# Tuning a minibinder against a cupin protein

The target is a Cupin 2 conserved barrel domain-containing protein from Bacillota.

Target sequence: MTKVAEDLGVVLQGSNYTVVKKAGKKGDTVEKHNHPDVNVLFTVVKGHMEVTIAEKEVFHVVPGQILSFDGSSTISTKFIEDSEFFVTLILKKL

Starting binder: SRQRDEQILQLLEEIFRFFERAMSEGNAEAFMQFVRQMMQQNPPLGEPDVRRMLQQMLEALDKARTKRERLAARVYVEEELDFFIDYYRRRLRQ

Folding the sequences together gives this model.
Amino acid sequence: MTKVAEDLGVVLQGSNYTVVKKAGKKGDTVEKHNHPDVNVLFTVVKGHMEVTIAEKEVFHVVPGQILSFDGSSTISTKFIEDSEFFVTLILKKL
Amino acid sequence: SRQRDEQILQLLEEIFRFFERAMSEGNAEAFMQFVRQMMQQNPPLGEPDVRRMLQQMLEALDKARTKRERLAARVYVEEELDFFIDYYRRRLRQ
Repeated sequence: MTKVAEDLGVVLQGSNYTVVKKAGKKGDTVEKHNHPDVNVLFTVVKGHMEVTIAEKEVFHVVPGQILSFDGSSTISTKFIEDSEFFVTLILKKL
Repeated sequence: SRQRDEQILQLLEEIFRFFERAMSEGNAEAFMQFVRQMMQQNPPLGEPDVRRMLQQMLEALDKARTKRERLAARVYVEEELDFFIDYYRRRLRQ
């Protein structure tokens, strides 16, 4: 189904993907459970996010950038600025 | 109210812990039964947005037939619970 989505929360779901829109204030932190069955696209649309993958590698993501990673990794995020972003979870191959 | 938000958060965290255990055992039916019982026994879960989310989770799990559909439903359920738990945690920090 064709849809434009901009509300927070799980905003889109299809047969092989789920898209979540999140927002938060500078200084907020979030830890996310791993999803071994998906690949993840982390897309920032406003602000500046710091993403730590597997408790080791630190990435900074700003508008116009996408971070891609295997969902089996744990992640944590920190809001460097007030930010809005999408998390797109795509099922791996059968 | 703050007290109601605390009750909702506690209940959602309990649902999430049960979800993790049920999915590790491959038992979506046990999870669905647990959610229905929690909704019946706990008036705070009647909050409109929470009730709608819980009902949508039950529908997604009930409709899933193939292995791929079940994986998609698991991802959807986990993301809904994660989003709502984060939402209430942030409300209680304010």

All structures and effects of edits are inferred from computational predictions, not measured.

## 1. D82T

The D82T variant is predicted to bind less well than the starting design, which remains the current lead. On binder helix 4, D82 only grazes target K22 and H33, and threonine makes no lasting contact. Binder E79 also loses its salt bridge to target K32, so the cost may be partly indirect.

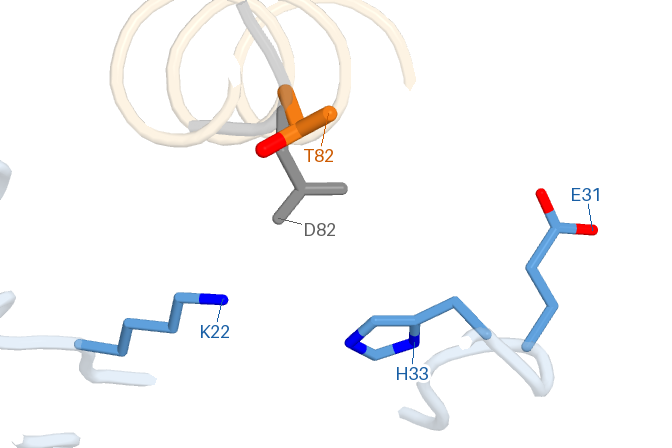
D82T beside target K22, E31 and H33, with the old side chain gray, the new one orange and target residues blue. Here and below, any dashes link polar atoms that lie close in one sampled model; the text follows the consensus of the predictions, so the two can differ.

## 2. E80F

Should E80F be adopted, the target is expected to be held more weakly. Both glutamate and phenylalanine at this helix 4 position rest against V10 in a target loop. The ring finds no new partner, while binder E79 loses contact with target T18, suggesting that the bulk disturbs its neighbour.

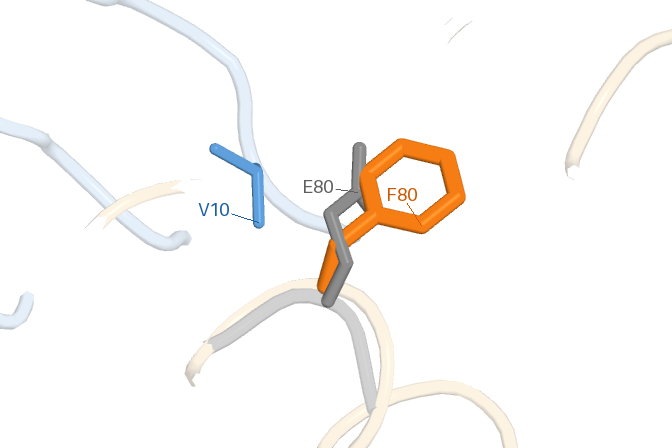
E80F next to target V10.

## 3. E80Y/F83M

When E80Y/F83M is introduced, predicted binding declines sharply. In the current lead, E80 and F83 cover the target loop from L8 to V10. The variant cannot be placed reliably on the target, so its contacts are unknown, and neither edit can be blamed alone.

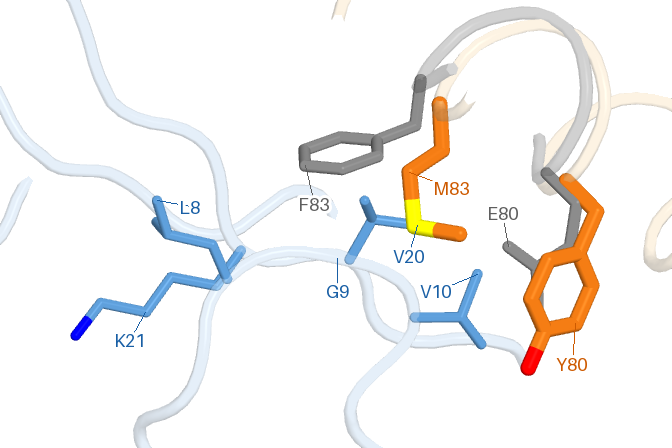
E80Y/F83M with target L8, G9, V10, V20 and K21.

## 4. E79A/E80N

Carrying E79A/E80N, the modelled complex appears more stable, and this variant becomes the current lead. Binder E79 lies against target strand residues T18, V20 and L89, with a salt bridge to K32 and a hydrogen bond to H35. Alanine gives up both polar bonds and only brushes that surface, while N80 keeps the contact with target V10.

Further along helix 4, F83 gains contact with target K22, D86 with target V30, and R89 forms a salt bridge to target E31. Removing a charge from a largely nonpolar patch may let the helix settle better, although the two edits' contributions cannot be separated.

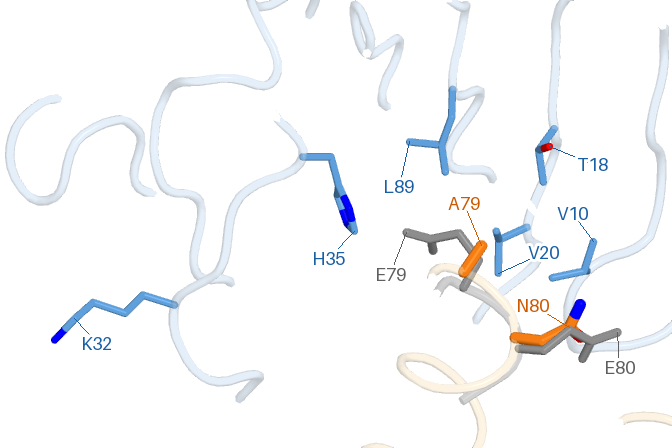
E79A/E80N among target V10, T18, V20, K32, H35 and L89.

## 5. M38A

In the M38A variant, the binder's predicted hold is essentially unchanged, and the edit is not kept. Position 38 lies on helix 2, where neither methionine nor alanine makes sustained contact with the target.

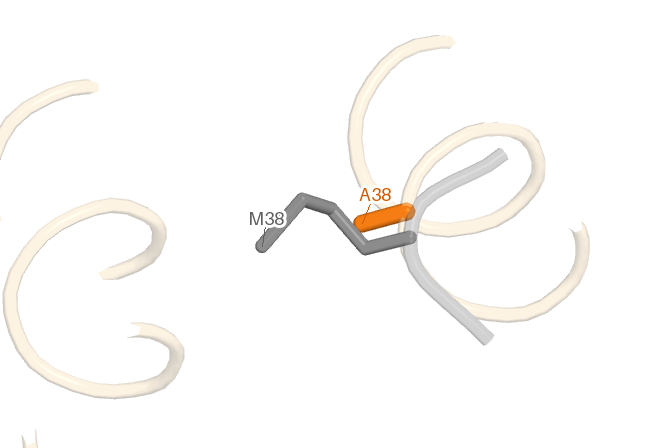
M38A, with no target residue near enough to draw.

## 6. F83L

The F83L variant's computed binding falls far short of the current lead's. Binder F83 lies against target L8, G9 and K22; leucine keeps the latter two but loses L8. Hydrophobicity alone seems insufficient here, perhaps because a broad, flat ring covers the exposed backbone around a glycine better than a branched chain does.

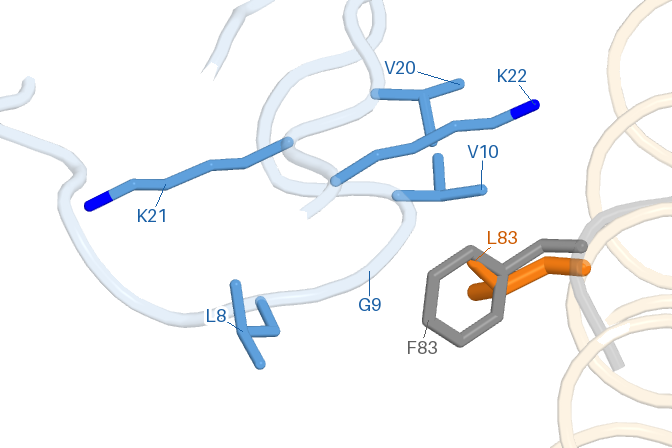
F83L facing target L8, G9, V10 and K22.

## 7. A79Q/F83R

With A79Q/F83R, the target is expected to be held far more weakly. The edits put a longer polar chain where alanine skims target V20 and L89, and a charge where phenylalanine meets target L8, G9 and K22. Either could be unfavorable, but no dependable bound arrangement emerges to show why.

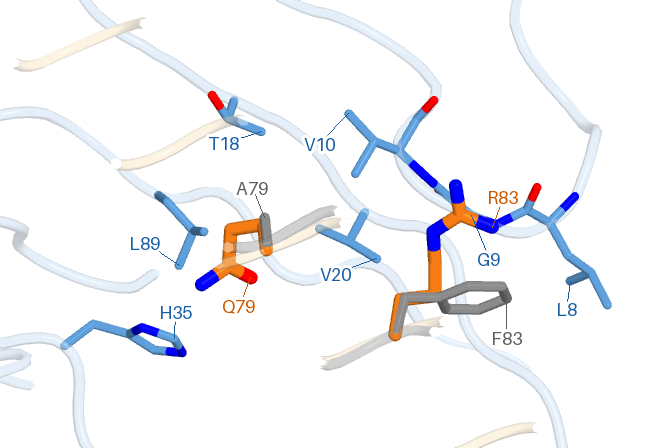
A79Q/F83R laid onto the earlier design's pose, near target L8, G9, V20 and L89.

## 8. A79W

When A79W enters the current lead, modelled binding drops steeply. Tryptophan presses against target V20, H35, V87 and L89, making fuller contact than alanine. Yet despite some gains elsewhere, binder D86 and R89 lose their links to target V30 and E31. The large ring plausibly props that end of the helix away, so more local contact need not mean a better fit.

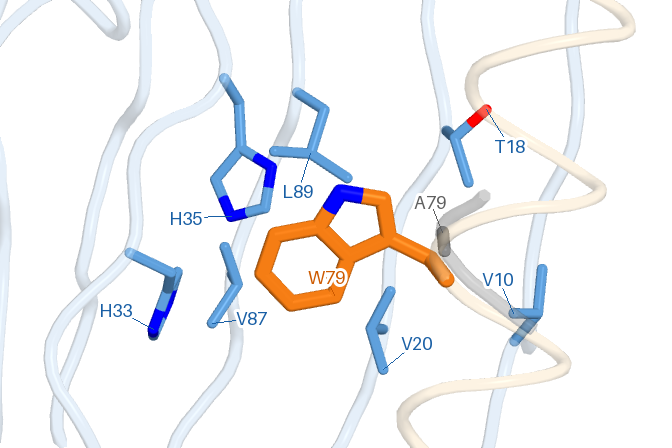
A79W among target V20, H35, V87 and L89.

## 9. R93S

Carrying R93S, the predicted complex appears about as stable as the current lead, which stays. R93, at the end of binder helix 4, hydrogen-bonds to the backbone of target T29. Serine makes no lasting contact, suggesting that this peripheral bond contributes little.

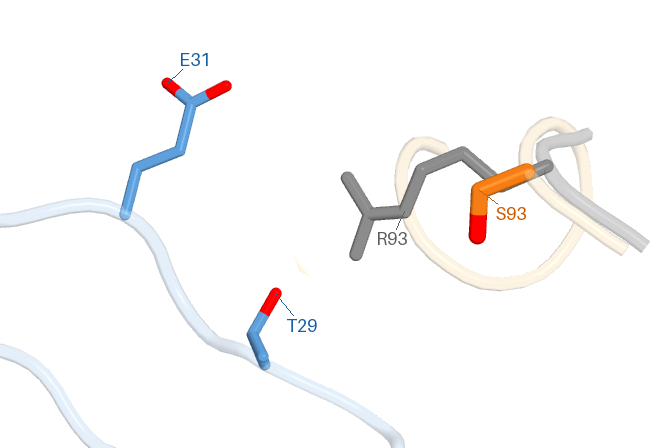
R93S near target T29 and E31.

## 10. R93G

In the R93G variant, the computed hold is about the same, and R93 is retained. Glycine also gives up the bond to target T29, reinforcing the serine result. Binder F83 and D86 lose contact with target K22 and V30, so these contacts may be dispensable too.

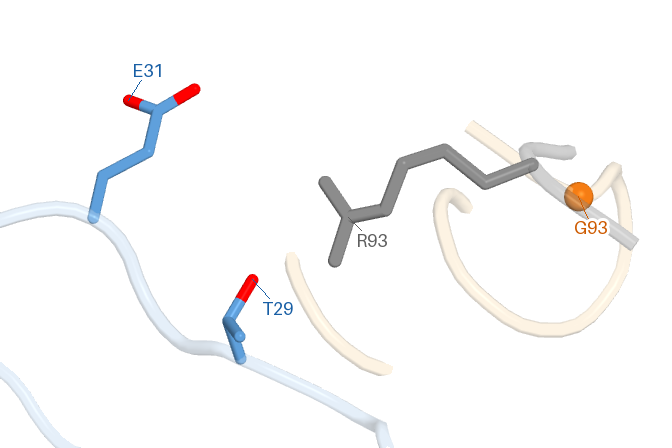
R93G near target T29 and E31.

## 11. N80Y/R90V

The N80Y/R90V variant underperforms the current lead in predicted binding. Tyrosine keeps the contact with target V10. On helix 4, valine cannot reproduce R90's salt bridge to target D28 or its hydrogen bond to the target A23 backbone, and binder R89 loses its bridge to target E31. These polar losses could explain the decline, though tyrosine may contribute, as phenylalanine at 80 was also unfavorable.

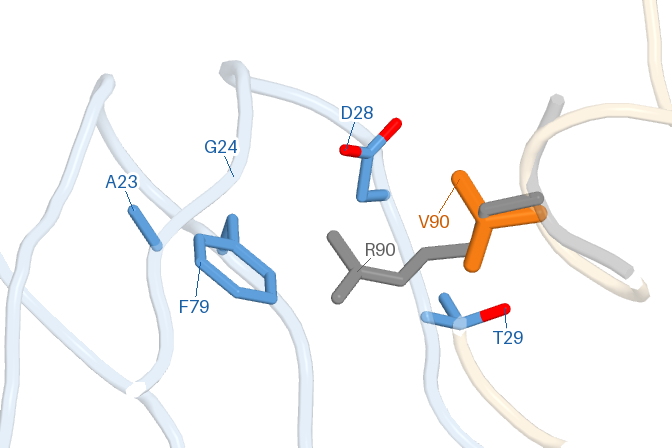
R90V with target A23, G24, D28 and T29.

## 12. R68M/Y76L

Should R68M/Y76L be adopted, a weaker grip on the target is predicted. Early in helix 4, methionine keeps R68's contact with target L94 and adds L91. Binder Y76 spans target V10 and Q13, whereas leucine reaches only Q13. That shorter reach may outweigh the added contact, but neither edit is tested alone.

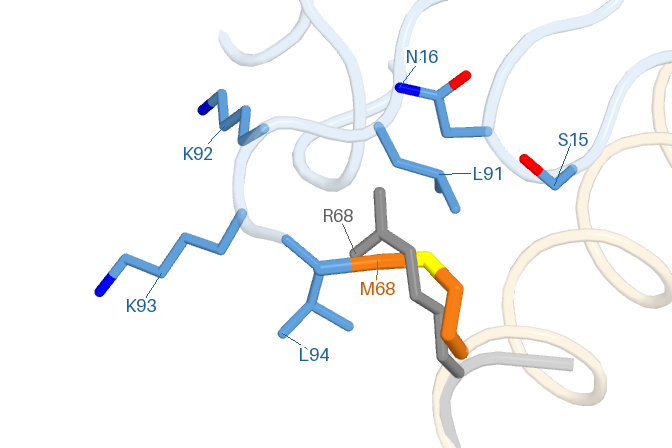
R68M near target S15, N16, L91 and L94.

## 13. V75N

When V75N is introduced, computed binding deteriorates greatly. On helix 4, V75 nestles against target V38, L89 and L91, a hydrophobic strand surface. Asparagine only skims target D37, V38 and L91. Its amide probably suits this patch poorly, since burying a polar group without hydrogen-bond partners is costly.

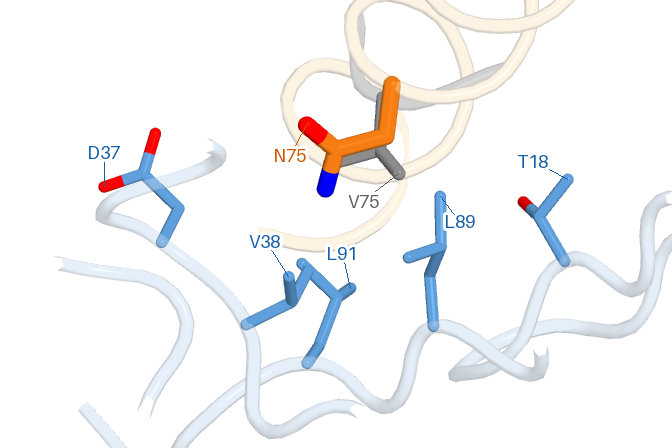
V75N facing target D37, V38, L89 and L91.

## 14. L71Y/Y76R

Carrying L71Y/Y76R, the modelled complex appears much less stable than the current lead. On helix 4, position 71 keeps target L91 but loses D37, while position 76 keeps target Q13 but loses V10. Binder R68 also parts from target L94. Both replacements of Y76 thus lose the same contact, hinting that its ring matters, although each comes with a second edit.

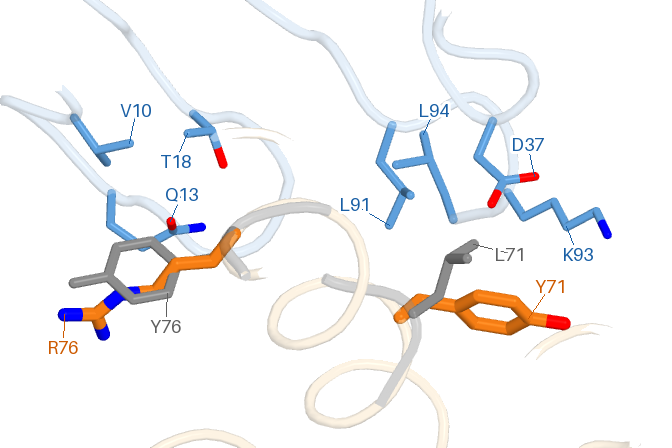
L71Y/Y76R with target V10, Q13, D37, L91 and L94.

## 15. A72M

In the A72M variant, the binder's predicted hold is stronger, making it the current lead. Alanine at this helix 4 position scarcely reaches target Q13, S15 and L91. Methionine settles against target S15, N16, Y17 and L91, so its long, flexible side chain apparently fills space that alanine leaves empty.

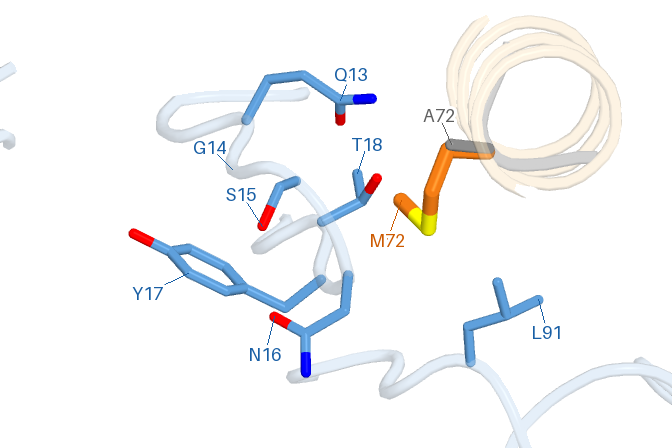
A72M among target S15, N16, Y17 and L91.

## 16. E78Q

The E78Q variant outperforms the current lead in predicted binding and replaces it. On helix 4, E78 rests against target H35, whereas glutamine hydrogen-bonds to the backbone of target N34. Its amide can donate a hydrogen bond, unlike a charged carboxylate, which may explain the gain. Binder D86 also gains a salt bridge to target K22, although binder R90 now lies near that same positive charge.

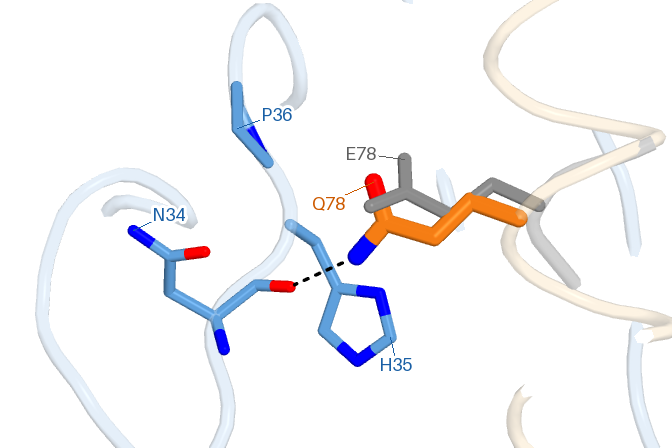
E78Q beside target N34, H35 and P36.

## The final design

The best design carries A72M/E78Q/E79A/E80N and is predicted to bind far better than the start, with a confidently modelled interface.

Final binder: SRQRDEQILQLLEEIFRFFERAMSEGNAEAFMQFVRQMMQQNPPLGEPDVRRMLQQMLEALDKARTKRERLMARVYVQANLDFFIDYYRRRLRQ

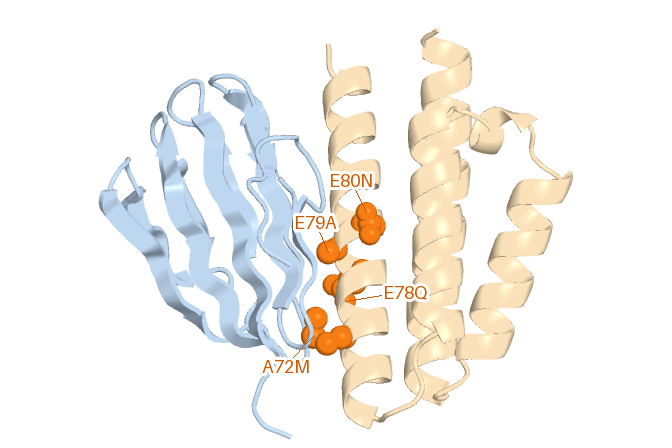
The final complex, with the target pale blue, the binder pale orange and side chains that differ from the start as orange spheres.

## What this target wants

The predictions favor an interface carried by binder helix 4. Its nonpolar side chains should match the local shape: valine at 75 against target V38 and L89, phenylalanine at 83 over target L8 and G9, and methionine at 72 reaching target S15 to Y17. L71 and Y76 seem worth keeping, on evidence from paired edits only. Small alanine at 79 is favored together with asparagine at 80.

Among polar contacts, the predictions favor glutamine at 78 for the target N34 backbone and, less certainly, the charges of D86, R89 and R90 opposite target K22, E31 and D28. They disfavor asparagine at 75, tryptophan at 79, aromatic rings at 80, threonine in place of D82, and replacing F83. Binder positions 38 and 93 tolerate the edits tried but show no predicted gain.